User: How can a nanobody grip a site where greasy side chains lie among arginines and polar helix residues? The target is a DUF1330 domain-containing protein from Pseudomonadota.

Target sequence: MTAFFVSRIKVKDPAKMQDYAAATGPTIAGHKGALVLRGRAVQTLIGEDAGLHMTSVVQFPDIEALTAWFNSPEYQQHAGLRDEAGDMQFVVYQDPSA

Starting nanobody: QLQLVESGGGLVQAGGSLRLSCTASGRLLGAGWFRQGPGKEREFVASITASGSSTYYADSVKGRFTISRDNAKNTLYLQMNSLKSEDTAVYYCAKLEFFFFIDGKATPSDVDVWGKGTRVTVSS

Here is the predicted structure of the unmutated complex.
């Protein structure tokens, strides 16, 4: 059952954000993940204002692959860089019928 | 306001080489080269992270083109070898958004700032 996460990223250090993306991108691919969408917040149509941020949607074959990726040593070694690069929220989703 | 100015374009015979330069008015960060051939949309050529630690290339230029940078000079380079007529285009320097570097796939929408462009013509 396909799973994905949606990120909400407020960039603190643009250069470190690029280094983080370049270092962690291969780890996503290594766990059969793929970047499927990316964007910049431009407005809130309804509800509380989300503020300015960046987003990415990364899809995995299932929630087990996504969880294994996030908990992997090759990803987690970059957690310090991640925290220096920006304030990030990753929310995991899967098909509600799962 | 960051400005990007390309140079080094010109006429060259097929099989020849050119080196493009892009000088930025300030800190460039992760950057790349795009090109626009006659009657075509702008397409990705090559990119490099702010530190130079990672590079990415379009399949059509792999092995022939090399991207590099000199951060002390705020300058980005593109060494183009074994040029072909299909490389004829206006080449643009570009500052890139960070999410480009997740998978190395860029479209023009991933560009934060564009340069003015420099023309490369490859004659048969």
């Amino acid at each position: 059952m396909t799973a994905f996460f949606v990120s909400r990223i407020k960039v603190k250090d643009p250069a470190k954000m690029q280094d983080y993306a370049a270092a962690t991108g291969p780890t996503i691919a290594g766990h059969k993940g793929a970047l499927v969408l990316r964007g910049r917040a431009v407005q809130t149509l309804i509800g509380e204002d989300a503020g300015l941020h960046m987003t990415s949607v990364v899809q995995f074959p299932d929630i087990e692959a996504l969880t294994a990726w996030f908990n992997s040593p090759e990803y987690q070694q970059h957690a310090g860089l991640r925290d220096e690069a920006g304030d990030m929220q990753f929310v995991v989703y899967q098909d509600p019928s799962a | 306001q960051l400005q990007l100015v390309e140079s080094g374009g010109g006429l060259v015979q097929a099989g020849g080489s050119l080196r493009l330069s892009c000088t930025a008015s300030g800190r460039l960060l992760g950057a790349g080269w795009f090109r626009q051939g006659p009657g075509k949309e702008r397409e990705f050529v090559a990119s490099i992270t702010a530190s130079g630690s990672s590079t990415y290339y379009a399949d059509s230029v792999k092995g022939r083109f090399t991207i590099s940078r000199d951060n002390a000079k705020n300058t980005l380079y593109l060494q183009m070898n074994s040029l072909k007529s299909e490389d004829t285009a206006v080449y643009y320097c570009a500052k890139l958004e960070f999410f480009f570097f997740i998978d190395g796939k860029a479209t023009p929408s991933d560009v934060d700032v564009w340069g003015k462009g420099t023309r490369v013509t490859v004659s048969s």

Model: It has to cover the nonpolar surface while giving the polar groups partners. All structures and binding effects here are computed, not measured. Numbering runs sequentially along each chain, with no antibody scheme. Edits always refer to the binder and are made on the parent sequence, the best design so far.

User: Do R27V, G30L, A50T and F101L bring stronger predicted binding than the starting sequence?

Model: R27 grazes target A15, and A50 grazes A15 and Q18. G30 makes a backbone hydrogen bond to target Q18, while F101 rests against Q18 and A22. No, predicted binding weakens greatly. No reliable pose emerges, so the cause is unclear.

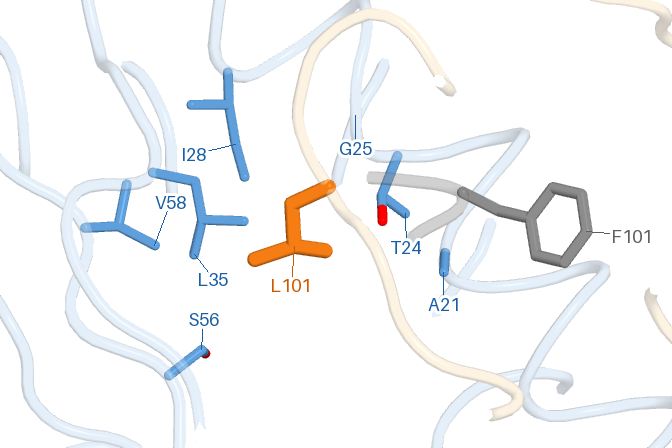
F101L is overlaid on the parent pose near target A21, I28 and L35, with the old side chain gray, the new orange and target residues blue. Throughout, dashed lines are the polar contacts of just the one model drawn; the description keeps to bonds found in a majority of the models.

User: Would G30K, A50V, F98W and T107Q be a gain or a loss?

Model: G30 and A50 sit by target Q18, T107 has no lasting contact, and F98 nestles among target I9, V11, M17, Q18 and M54. A large predicted loss. The pose is uncertain, though three enlarged interface residues could cause crowding.

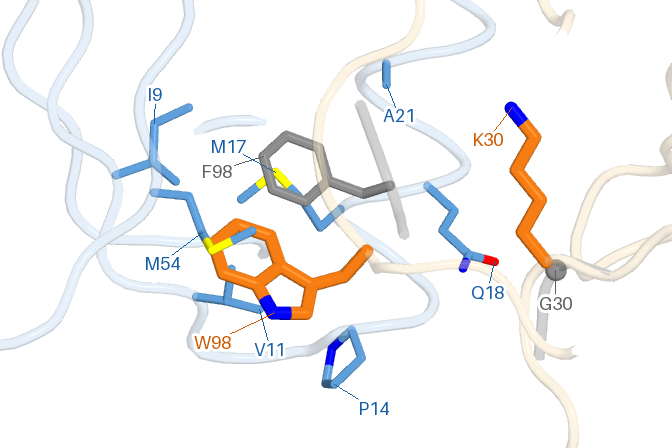
F98W and G30K are overlaid on the parent pose near target I9, M17, Q18 and M54.

User: Is the E97D, F98W, I102V, D103G variant an improvement?

Model: F98 occupies that nonpolar patch, E97 pairs with target R40, I102 covers target A21 and L35, and D103 touches L35 while pairing with target R38. No, it's a predicted step backward. No dependable pose results; the shortened side chains may miss their partners.

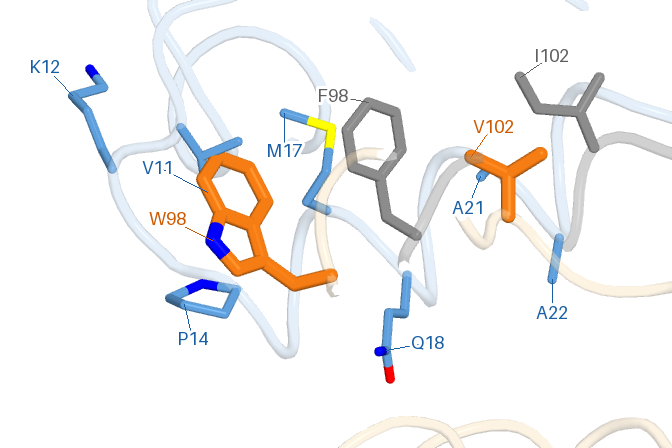
F98W and I102V are overlaid on the parent pose near target M17, Q18 and A21.

User: Does K105E alone strengthen predicted binding?

Model: K105 makes a backbone hydrogen bond to target R38. No, modelled binding weakens. The pose is unresolved, and a backbone contact doesn't explain why the side chain matters.

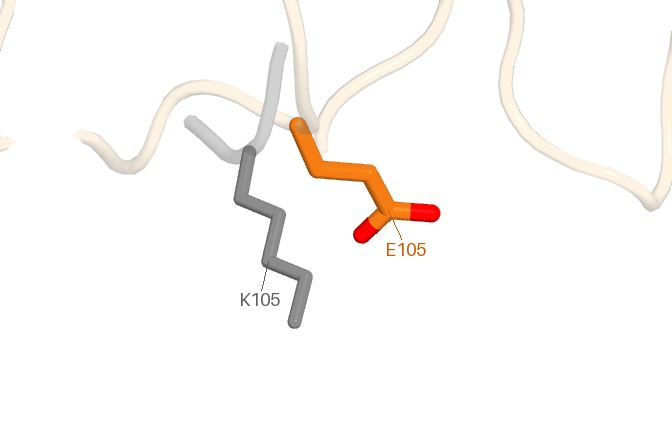
K105E is overlaid on the parent pose, with no target residue close enough to draw.

User: Would G30M, L96I, F101L and D110N be a gain or a loss?

Model: G30 and L96 make backbone hydrogen bonds to target Q18, F101 lies against it, and D110 forms a salt bridge with target R38. A predicted loss. Without a trustworthy pose, the missing charge is only one possible cause.

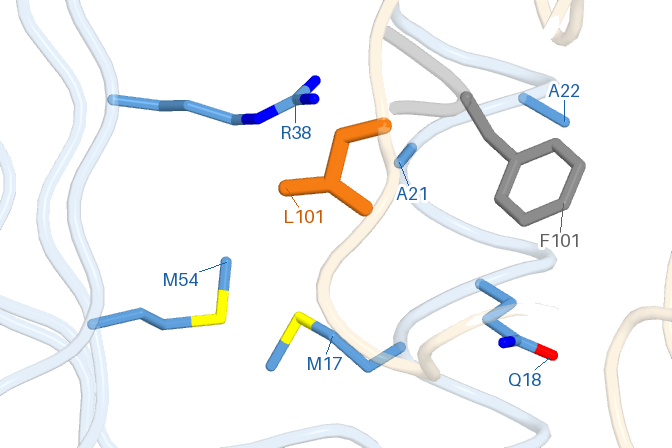
F101L is shown near target Q18, A21 and A22.

User: Is the L29Y, T49W, S53R, D103E variant an improvement?

Model: L29 leans on target P14 and A15, T49 skims target D19 and A22, S53 skims D19, and D103 meets target L35 and R38. No, it's a large computed step backward. Its placement is uncertain; the added bulk may not fit beside the helix.

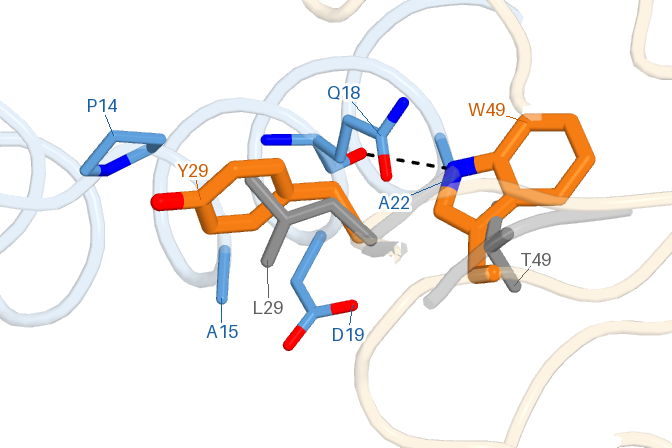
L29Y and T49W appear beside target P14, A15, D19 and A22.

User: Does G30S bring stronger computed binding?

Model: G30 has that backbone bond to target Q18. No, predicted binding falls sharply, with no convincing pose. Every replacement tried here accompanies a loss, and this one acts alone, suggesting that the position needs glycine's tiny size or backbone freedom.

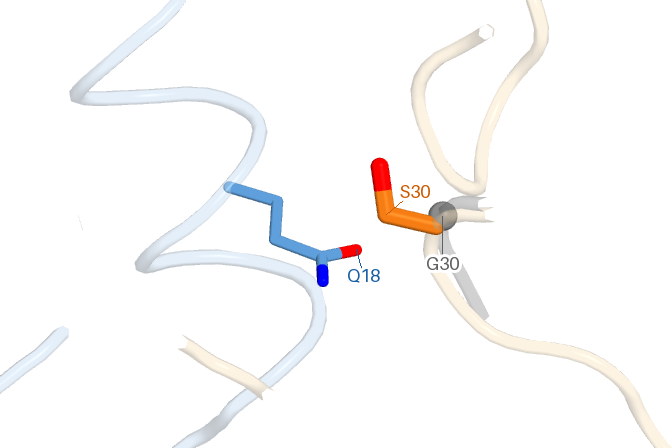
G30S is shown beside target Q18.

User: Would S54A, F99W, F100Y and A106G be a gain or a loss?

Model: S54 brushes target A22, F99 lies on target R38 and M54, and F100 and A106 lack stable contacts. A predicted gain, so all four enter the parent sequence. W99 spreads over target R38, G39, R40 and M54, hydrogen-bonding to target S56 and the target T55 backbone. Binder A54 brushes target A22, Y100 grazes R38, and G106 stays clear. Binder E97 and F98 add packing against target R40 and A21, respectively. Tryptophan's broader ring and NH donor plausibly suit this partly polar surface, although no edit is isolated.

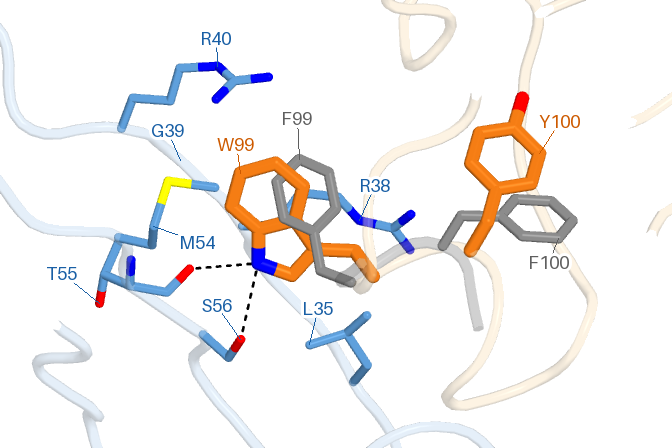
F99W and F100Y appear with target R38, R40, M54, T55 and S56.

User: Is the A54S, E97D, W99F, P108D variant an improvement on that parent sequence?

Model: A54 and W99 have the contacts just described, E97 pairs with target R40, and P108 has no regular partner. No, it's a large predicted step backward, without a reliable pose. Losing tryptophan's donor may contribute, as may shortening E97.

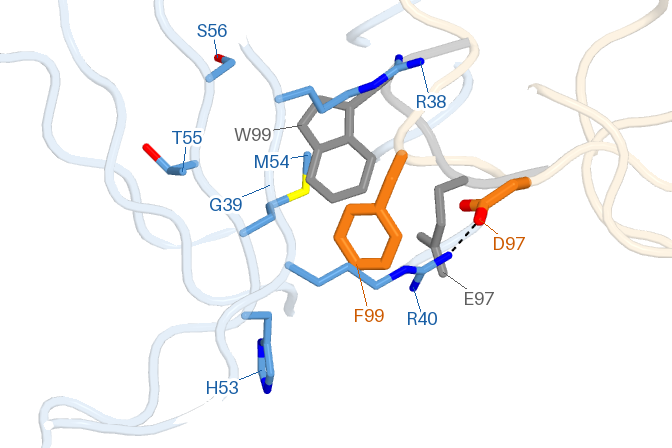
W99F and E97D appear with target R38, R40, M54 and S56.

User: Do F98P, W99L, I102L and K105E strengthen modelled binding?

Model: F98 contacts target I9, M17, Q18, A21 and M54, W99 spans the target strands, I102 covers target A21 and L35, and K105 is now unengaged. No, computed binding weakens greatly. P98 retains only target M54. L99 shifts onto target I9, M17 and M54, with a backbone bond to R38; L102 keeps the same partners and E105 has none. Binder Y100 and D103 gain polar links to target R38, while E97 loses packing on R40. The new links apparently cannot replace two aromatic rings.

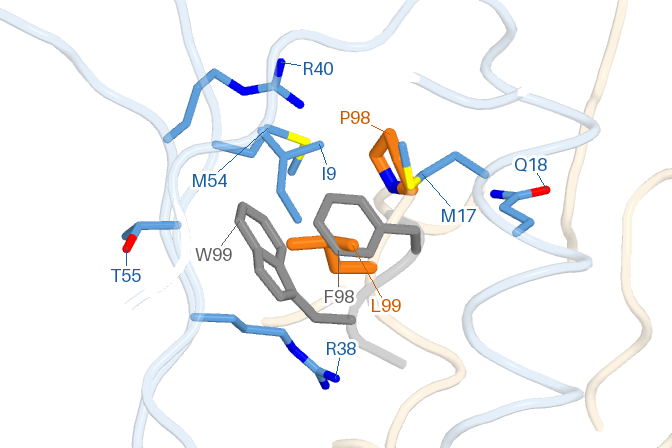
W99L and F98P appear with target I9, M17, R38 and M54.

User: Would L29F, A50V, S53A and D103P be a gain or a loss?

Model: L29 touches target P14, and A50 touches target A15 with a backbone bond to Q18. S53 hydrogen-bonds to target D19, and D103 grazes target R38. A large predicted loss. The pose is unclear; removing a hydroxyl or constraining the loop with proline could hurt.

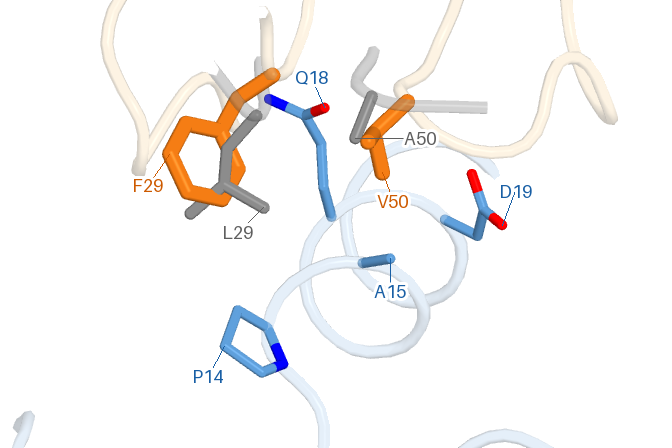
A50V and L29F appear beside target P14, A15, Q18 and D19.

User: Is the F98M variant an improvement?

Model: F98 reaches from target I9 and M54 to the helix at M17, Q18 and A21. No, it's a modelled step backward. M98 contacts only target V11 and M54, and binder E97 loses packing against target R40. A flexible chain probably fills this space less well than a flat ring.

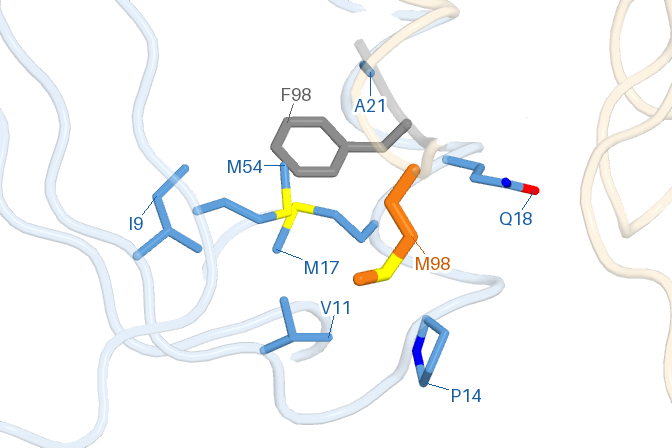
F98M is shown among target I9, V11, M17 and M54.

User: Do L29N, Y56F, L96V and F98R bring stronger modelled binding?

Model: L29 meets target P14, Y56 skims target A22, L96 has its backbone bond to target Q18, and F98 fills the nonpolar patch. No, predicted binding drops steeply, with no dependable pose. Burying arginine's charge is one plausible cost.

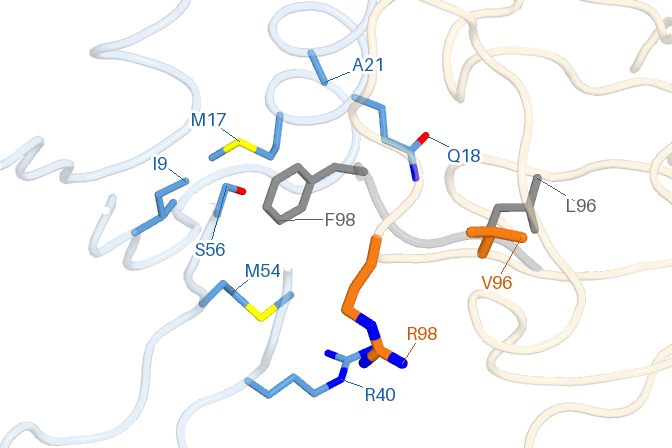
F98R and L96V are overlaid on the parent pose near target I9, M17, Q18 and M54.

User: Would T55I be a gain or a loss?

Model: Binder T55 has no persistent target contact. A predicted gain, and it joins the parent sequence. I55 has no such contact either. Binder W99 adds packing with target L35, while E97 loses packing with target R40 but keeps its salt bridge. The effect may be indirect; the contacts don't explain it.

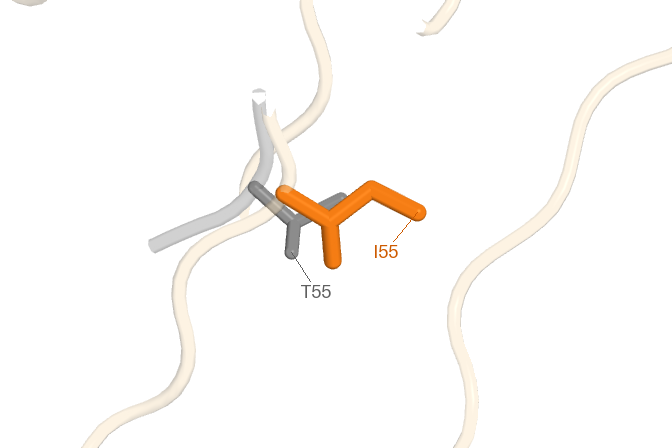
T55I is shown with no target residue near enough to draw.

User: Is the T49R, A50D, I102F, D112Y variant an improvement?

Model: T49 rests on target Q18, A50 engages target A15 and Q18, I102 covers target A21 and L35, and D112 grazes target R40. No, it's a large predicted step backward. R49 forms a salt bridge with target D19 and touches A22, F102 extends to target G25 and I28, and Y112 lies on target R40. However, D50 only skims target Q18, binder S51 and S53 lose their hydrogen bonds to target D19, and binder L96 loses its bond to Q18. Disrupting that network probably outweighs the added packing.

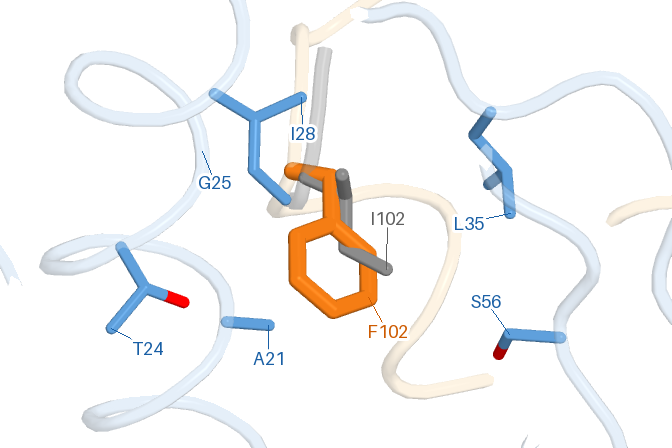
I102F is shown with target A21, G25, I28 and L35.

User: Do A50G, E97Y, W99I and I102T strengthen predicted binding?

Model: A50 meets target A15 and Q18, E97 pairs with target R40, W99 bonds to target T55 and S56, and I102 covers target A21 and L35. No, computed binding weakens greatly. The pose is uncertain, but losing a charge, a ring donor and nonpolar surface could each matter.

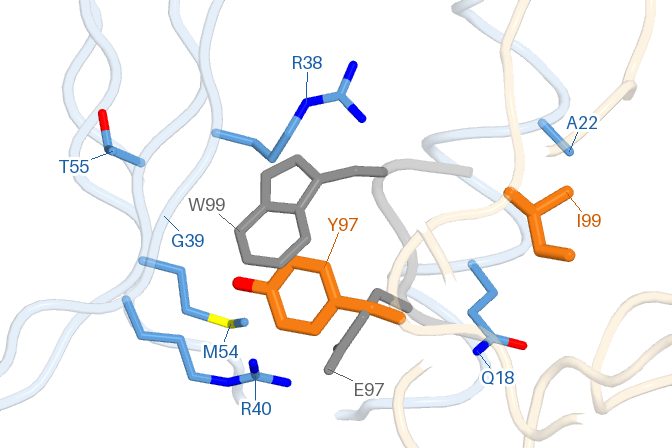
W99I and E97Y are overlaid on the parent pose near target R38, R40 and M54.

User: Would A50M, S53H, Y56D and I102H be a gain or a loss?

Model: A50 sits against target A15 and Q18, S53 bonds to target D19, Y56 brushes target A22, and I102 contacts target A21 and L35. A large predicted loss, with no reliable placement. Crowding at binder position 50 or polarity at 102 might contribute.

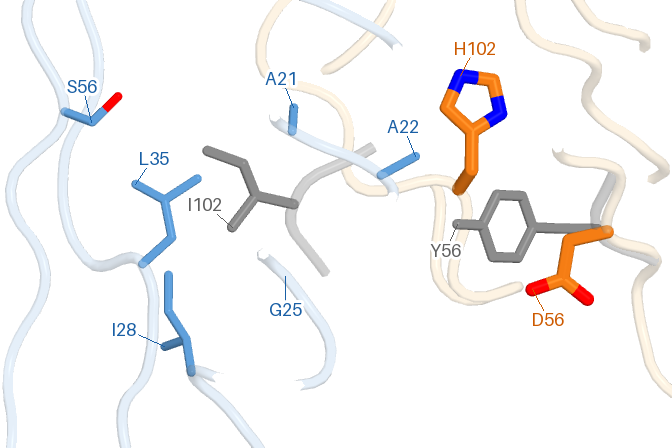
I102H and Y56D are overlaid on the parent pose near target A21, A22 and L35.

User: Which design comes out best, and what does this target want?

Model: The best carries S54A, T55I, F99W, F100Y and A106G. It is predicted to bind far better than the start, with moderate confidence in its interface.

Final sequence: QLQLVESGGGLVQAGGSLRLSCTASGRLLGAGWFRQGPGKEREFVASITASGSAIYYADSVKGRFTISRDNAKNTLYLQMNSLKSEDTAVYYCAKLEFWYFIDGKGTPSDVDVWGKGTRVTVSS

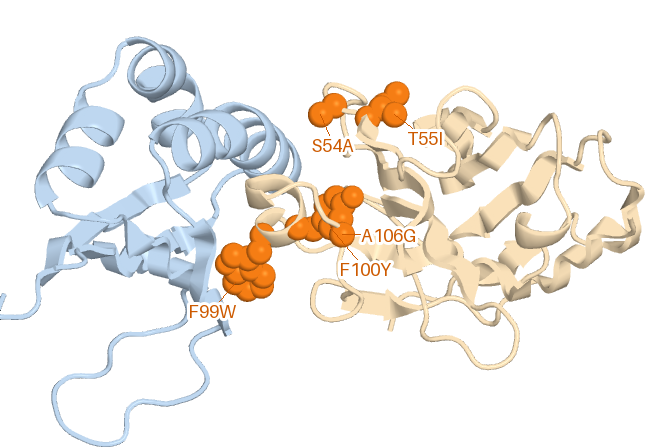
The whole complex shows the target in pale blue and the binder in pale orange, with side chains changed from the start as orange spheres.

The predictions favor an aromatic core on the binder: phenylalanine at 98 against target I9, M17 and M54, and tryptophan at 99 across the strands, bonding to target T55 and S56, though its benefit is never isolated. Binder F101 and I102 extend the nonpolar cover, while acidic E97 and D110 pair with target R40 and R38.

Along the helix, they favor small binder residues, with G30, A50, S51 and S53 joining the L96 backbone in hydrogen bonds to target Q18 and D19. Isoleucine is preferred at binder position 55, for unclear reasons. They argue against replacing G30 or F98, reversing the charge of K105, or adding bulk at the expense of those hydrogen bonds.